Side-chain requirements for an antibody Fv directed at acyl carrier protein

The target is acyl carrier protein, a small, acidic protein that carries growing chains during fatty acid synthesis. Its sequence is: MFNKVVEIIIEQLGVEDKEITMETSLMKDLEADSLDAVEIIMALEDEFGIEIPDTEAENFKSIGDIVKYIEANK

The starting binder is an antibody Fv with these VH and VL sequences: VH: QVQLQQSGTELMRPGASVKISCKAFGYTSTRHTINWMKQRPGQGLDWIGYIDLGNGDTTNNRKFKGKATLTVDRSSSTAYMELSSLTSEDSAVYYCARGFGKFSYFLYWGQGTLVTVSA VL: DIVLTQSPTYLAVSLGQRATISCRASESVYYLDNYLLHWYQQKPGQPPKLLIYRASRLQSGIPARFSGSGSRTDFTLTINPVETDDVATYYCQQSTQTPYTFGSGTKLEIK

Predicted complex (target, then binder):
Amino acid sequence: MFNKVVEIIIEQLGVEDKEITMETSLMKDLEADSLDAVEIIMALEDEFGIEIPDTEAENFKSIGDIVKYIEANK
Amino acid sequence: QVQLQQSGTELMRPGASVKISCKAFGYTSTRHTINWMKQRPGQGLDWIGYIDLGNGDTTNNRKFKGKATLTVDRSSSTAYMELSSLTSEDSAVYYCARGFGKFSYFLYWGQGTLVTVSA
Amino acid sequence: DIVLTQSPTYLAVSLGQRATISCRASESVYYLDNYLLHWYQQKPGQPPKLLIYRASRLQSGIPARFSGSGSRTDFTLTINPVETDDVATYYCQQSTQTPYTFGSGTKLEIK
């Protein structure tokens, strides 16, 4: 799960040379802006076939939060 | 896999109406829109409008007001565009494409539907 | 409405060289620290294919020889090096405001 989520994020952001962990922050560590975040969420929804409501997405602080949500809703 | 499949070629007479479809396969969301574009032979693209898959609201290019009507059947994930009072000016390929909110760019396109209006 | 003016209308480039396509917007396409100006390739009988989004972001699966740049109203699509598969028509598109609009197109040929 984690590796697939990271693969999608790397593709969307073009950050191939960065080390990414469960604690990595999209905004702080990967410098994603709000449009980047929307695009990543939509790519994850398309890949996993799940809905990630804006209210849930706004609470994601780390890659780990994203992985946990997808695992719980898949 | 996200995919958009459009209905087939339409051969129409002037004055008639035609309804073409765009069925979405794969994941769909309340944040998605289905956008429609017109392309006449050898010409560029005109955006007709979009319909919001979440609530059915439309935003239309006023250039096509009274010409194109957009609807959606959410249960089948199918968007429709009806073209009324057809003339030869309506002969074109029509595309649907999936968008999102106010800042849409179009990653997923239907294959196009050719509409030909004979004189 | 935001008018997108592409130049040139026709572009002939030698195989292996650089192609540069311009798109000028009648108003700024700025939104939230981004430029909502996108580039598509279209071959005959096919729908447009997304190449570049938000001025400079390369879409997944598109070769790295495609790149986009620019700001505010002046944008460029660059193909370097040009290959035979690149023979197509290229369109810019803005999504900063409705109606969304496309450029008039640039047809790329190998000379």

Numbering is sequential along each chain and follows no antibody convention. The site is largely helical, with the target's Asp36, Glu39, Glu45, Asp46 and Asp54 lying around the hydrophobic Leu35 and Met42, and loops contributing Asp33 and Glu51 to Pro53. All structures and binding effects described here are computed, not measured. Each trial is compared with the template, the best design up to that point.

The first trial evaluates VH Tyr105 to Pro, VL Asn34 to Gly and VL Tyr35 to Met, and the resulting binder is predicted to be looser than the template. Originally, VH Tyr105 hydrogen-bonds to target Glu39, VL Asn34 hydrogen-bonds to target Asp33 and lies against Leu35, and VL Tyr35 makes no stable contact. The variant cannot be placed reliably. Losing the hydrogen-bonding side chains may be responsible, but the substitutions cannot be separated.

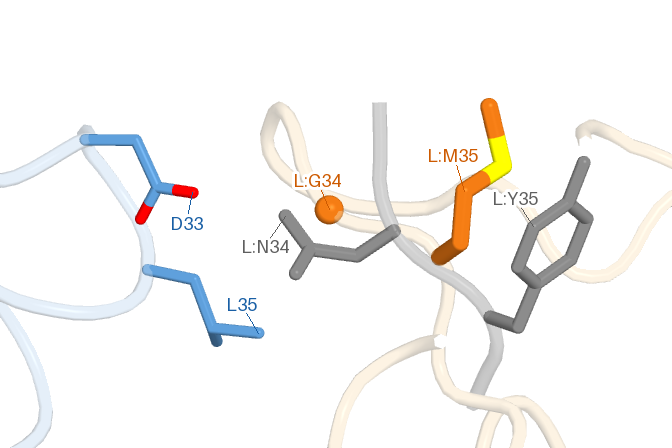
VL Asn34 to Gly and Tyr35 to Met near target Asp33 and Leu35, with old side chains gray, new ones orange and target residues blue. Here and below, any dashes link polar atoms that lie close in one sampled model; the discussion ignores those that don't recur across predictions.

As a variant of the template, VL Arg54 to Pro is a weaker binder in the prediction. This CDR-L2 arginine forms salt bridges with target Asp33, Asp36 and Glu39 and rests on Leu35. With proline, no dependable binding arrangement emerges. The acidic cluster probably needs the positive charge, although proline may also distort the loop.

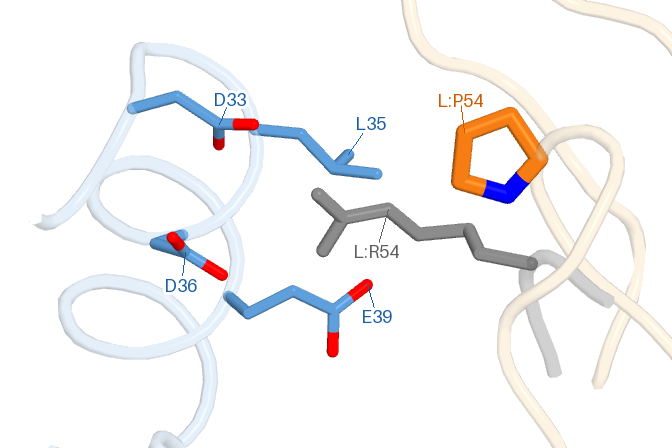
VL Arg54 to Pro, with target Asp33, Leu35, Asp36 and Glu39.

From what the model says, VL Ser60 to Val likely has little effect on binding. Serine only grazes target Glu11, whereas valine packs against it. A nonpolar contact with a charged residue at the edge of the site apparently adds little, and serine stays.

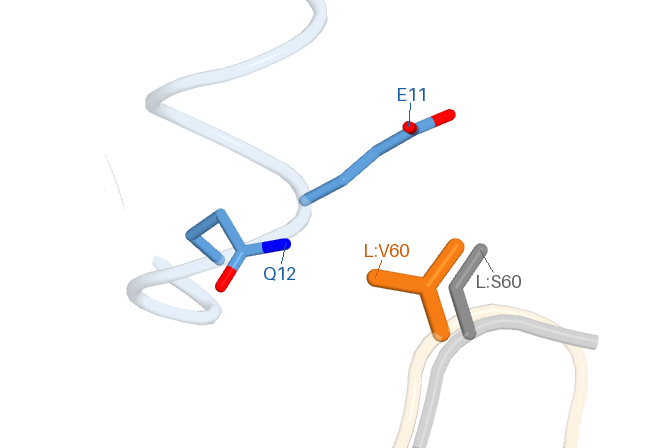
VL Ser60 to Val, with target Glu11 and Gln12.

A variant combining VH Arg31 to Gln, VH Tyr108 to His and VL Leu32 to Ile is set against the template, and its computed binding is inferior. VH Arg31, in CDR-H1, pairs with target Glu45 and Asp54, hydrogen-bonds to the Ile52 backbone and touches Met42. The other two residues only brush the target. The variant's position is uncertain; the lost charge is a plausible cause, though untested on its own here.

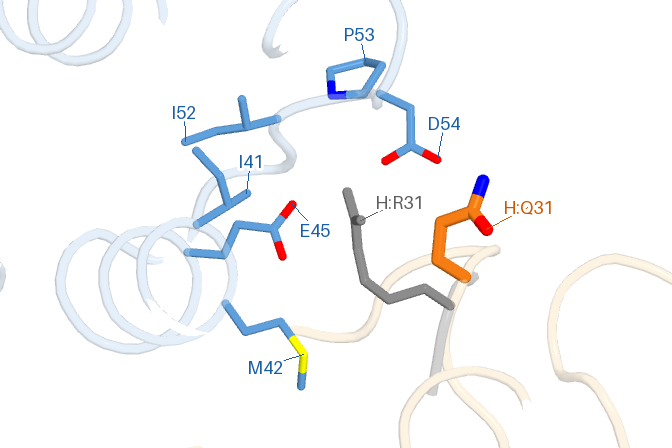
VH Arg31 to Gln, with target Met42, Glu45, Ile52 and Asp54 among the residues drawn.

By the model's reckoning, the VH Tyr27 to Lys variant is about as good a binder as the template. Tyrosine lies across target Glu45, Asp46 and Gly49 to Glu51, and hydrogen-bonds to the Ile50 backbone. Lysine keeps only the packing on Gly49 and Ile50 and forms no salt bridge. The ring's broad contact thus seems dispensable, but the template is unchanged.

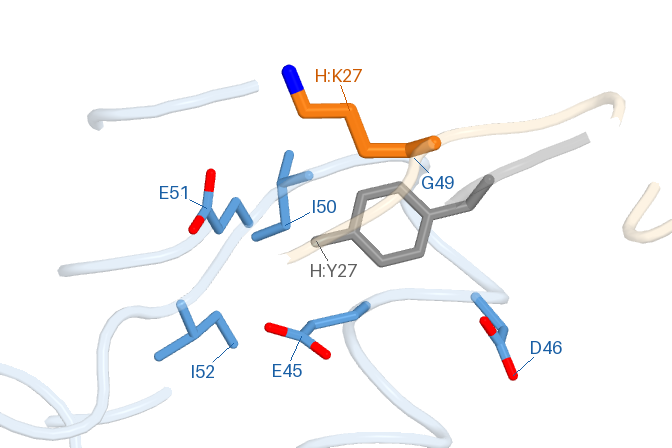
VH Tyr27 to Lys, with target Glu45, Asp46 and Gly49 to Ile52.

The next trial evaluates VH Tyr27 to Gly, His32 to Arg and Tyr108 to His, and the resulting binder is predicted to be tighter than the template. Where VH His32 scarcely reaches target Asp46, arginine forms salt bridges with Glu45 and Asp46, packs on Met42 and hydrogen-bonds to its backbone. VH Gly27 gives up nearly all the tyrosine's contacts, VH His108 has no steady partner, and VH Thr30 now meets target Glu51. The new salt bridges offer an attractive explanation, though this trial cannot apportion credit. All three substitutions enter the template.

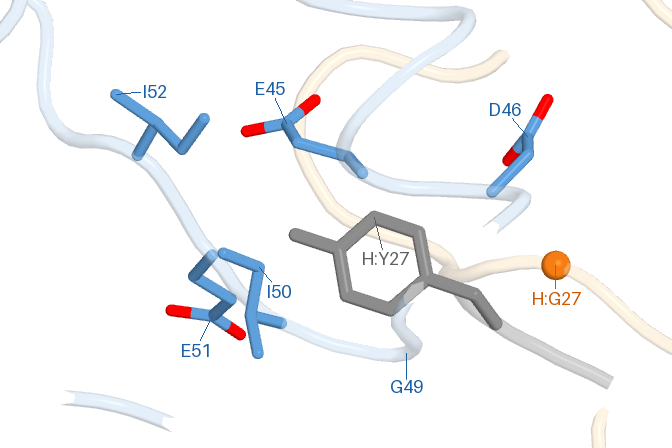
VH Tyr27 to Gly, with target Glu45, Asp46 and Gly49 to Ile52.

As a variant of this new template, VH Arg31 to Ser is predicted to be a much weaker binder. Serine is too short and lacks the charge to replace the arginine's links to target Glu45, Asp54 and the Ile52 backbone, and no trustworthy complex is obtained. This single substitution suggests that VH Arg31 anchors the interface.

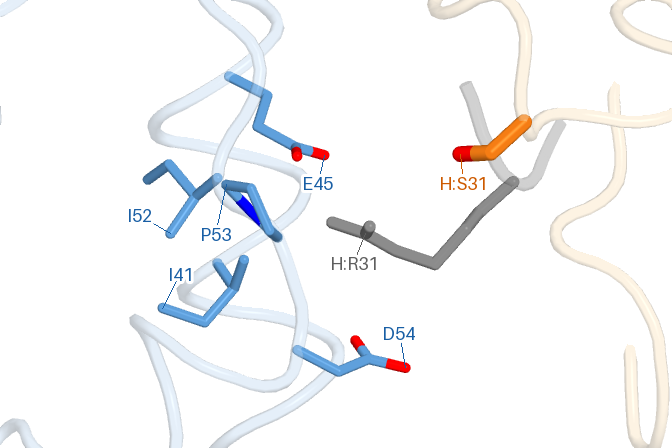
VH Arg31 to Ser, overlaid on the template's pose, with target Glu45, Ile52 and Asp54 among the residues drawn.

According to the model, VH Arg32 to Asn likely diminishes binding. Asparagine retains only a glancing contact with target Met42, and the backbone hydrogen bond and salt bridges to Glu45 and Asp46 disappear. This supports a real contribution from the newly introduced arginine, which is kept.

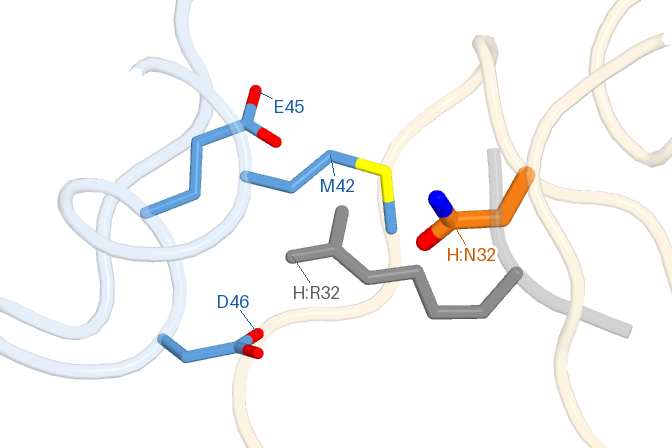
VH Arg32 to Asn, with target Met42, Glu45 and Asp46.

When VH Gly27 to Tyr, Arg31 to Tyr and Phe100 to Gln are together set against the template, predicted binding is far inferior. The substitutions restore the original ring at position 27 but remove the charge of VH Arg31 and the aromatic side chain that covers target Met42. The variant finds no convincing placement. Losing Arg31 could suffice, so the importance of Phe100 remains unresolved.

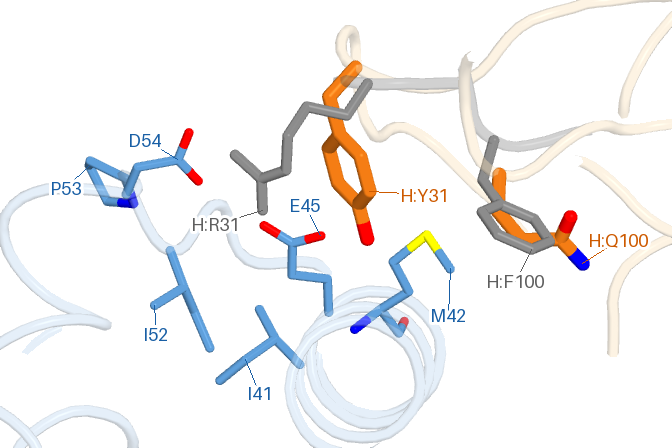
VH Arg31 to Tyr and Phe100 to Gln, overlaid on the template's pose, with target Met42, Glu45, Ile52 and Asp54 among the residues drawn.

By the model's reckoning, VL Asn34 to Gly, now tried alone, gives a weaker binder than the template. Glycine loses the hydrogen bond to target Asp33 and the packing on Leu35. The neighboring VL Asp33 gains a hydrogen bond to the target's Ser34 backbone but also presses against the target's own Asp33. Both the missing amide and this meeting of like charges may contribute.

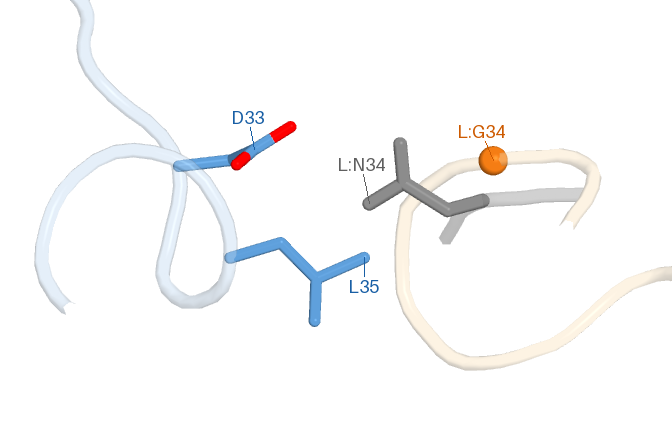
VL Asn34 to Gly, with target Asp33 and Leu35.

Next, VH Arg32 to Met is evaluated, and the resulting binder is predicted to be far looser than the template. Methionine keeps none of the arginine's contacts with target Met42, Glu45 and Asp46. A new hydrogen bond from VH Ser29 to Glu45 and packing of VH Arg31 on Met42 do not compensate. Since neither a polar amide nor a long nonpolar chain serves, this position probably requires charge together with reach.

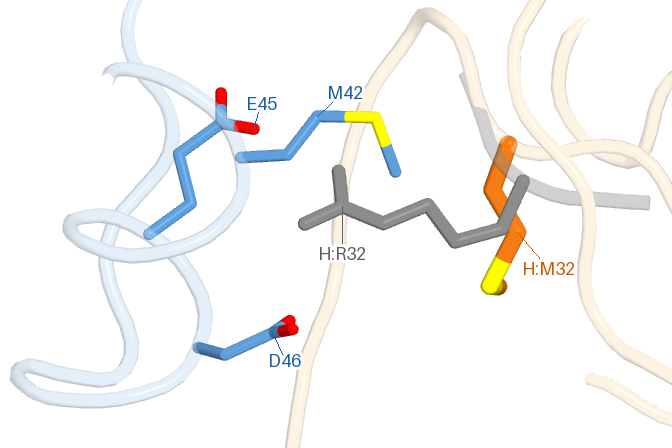
VH Arg32 to Met, with target Met42, Glu45 and Asp46.

As a variant of the template, the combination of VH Thr28 to Phe, VH Tyr105 to His and VL Asn34 to Asp is expected to bind much more weakly. In the template these residues contact, respectively, target Gly49 and Ile50, Glu39, and Asp33 and Leu35. The variant's orientation is unresolved. An aspartate facing target Asp33 would be repelled, but either VH substitution could also be costly.

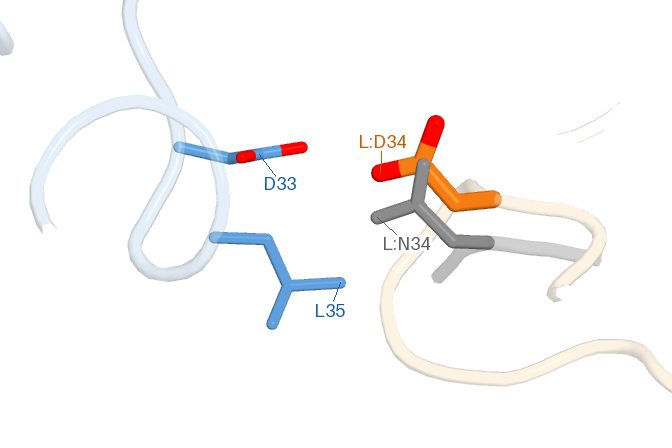
VL Asn34 to Asp, with target Asp33 and Leu35.

From what the model says, combining VH Arg31 to Lys, VH Arg32 to Thr and VL Leu36 to Trp likely diminishes binding greatly. Both arginines serving target Glu45 are replaced, and a bulky ring is added where leucine just touches target Leu35. No reliable complex results. Because losing VH Arg32 is already unfavorable, this trial cannot show whether lysine would suffice at position 31.

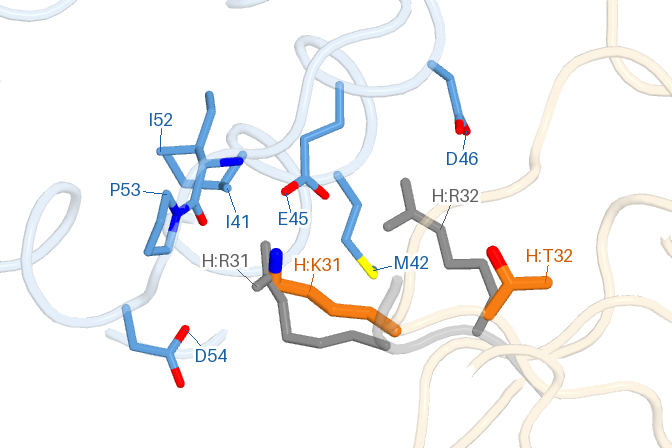
VH Arg31 to Lys and Arg32 to Thr, overlaid on the template's pose, with target Met42, Glu45, Asp46 and Asp54 among the residues drawn.

The VH Arg98 to Tyr variant is set against the template, and its computed binding is far inferior. This CDR-H3 arginine forms a salt bridge with target Asp46, whereas tyrosine makes no lasting contact. VH Arg32 also loses its hydrogen bond to the Met42 backbone, suggesting that Arg98 helps to hold the surrounding interface in place.

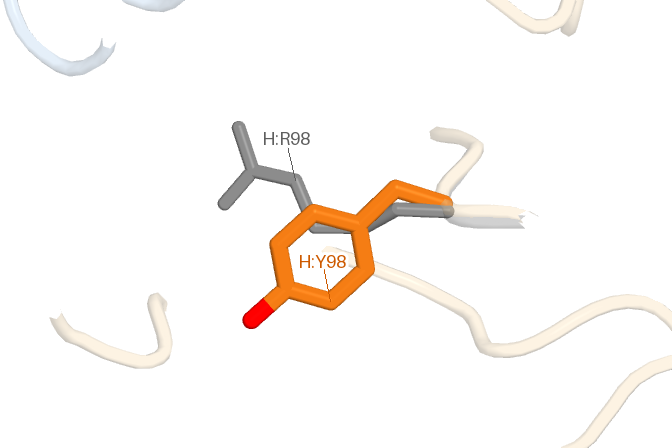
VH Arg98 to Tyr, with the template overlaid on the variant's pose and no target residue close enough to draw.

By the model's reckoning, the VL Tyr53 to Arg variant is a stronger binder than the template. In the template, this framework tyrosine only skims target Gln12 and Glu39. Arginine packs against Glu39, forms a salt bridge with it and hydrogen-bonds to the Gln12 backbone. A marginal contact becomes a complementary one, which probably explains the gain, and the substitution is adopted.

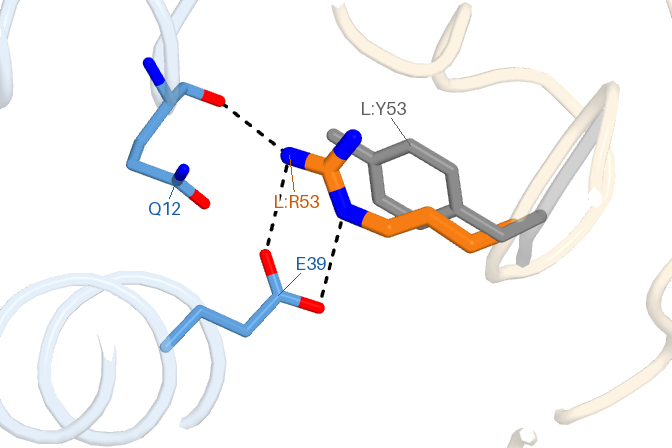
VL Tyr53 to Arg, with target Gln12 and Glu39.

The best design overall carries VH Gly27, Arg32 and His108 and VL Arg53. It is predicted to bind far better than the starting Fv, although confidence in its modelled interface is only moderate. Its sequences are: VH: QVQLQQSGTELMRPGASVKISCKAFGGTSTRRTINWMKQRPGQGLDWIGYIDLGNGDTTNNRKFKGKATLTVDRSSSTAYMELSSLTSEDSAVYYCARGFGKFSYFLHWGQGTLVTVSA VL: DIVLTQSPTYLAVSLGQRATISCRASESVYYLDNYLLHWYQQKPGQPPKLLIRRASRLQSGIPARFSGSGSRTDFTLTINPVETDDVATYYCQQSTQTPYTFGSGTKLEIK

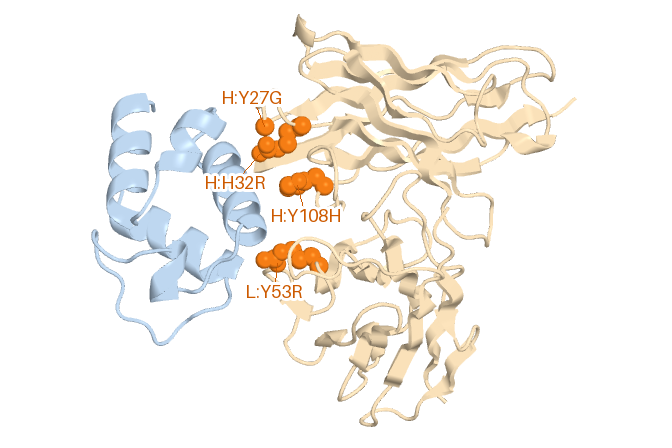
The final complex, with the target pale blue, the binder pale orange and side chains that differ from the start as orange spheres.

The predictions favor arginines placed directly against the target's carboxylates. VH Arg31, Arg32 and Arg98 serve the cluster of Glu45, Asp46 and Asp54, while VL Arg53 and Arg54 serve that of Asp33, Asp36 and Glu39. Several also bond to the target's backbone. An amide at VL 34 suits target Asp33. VL Arg57 on Asp36, VH Tyr105 on Glu39 and VH Phe100 on Met42 complete the interface, but none is tested alone. VH 27 and VL 60 appear tolerant, and neither an unpaired positive charge nor extra peripheral packing brings a predicted gain there. The computed results argue against neutral replacements for the anchoring arginines, against glycine at VL 34 and, more tentatively, against acidic side chains facing target Asp33.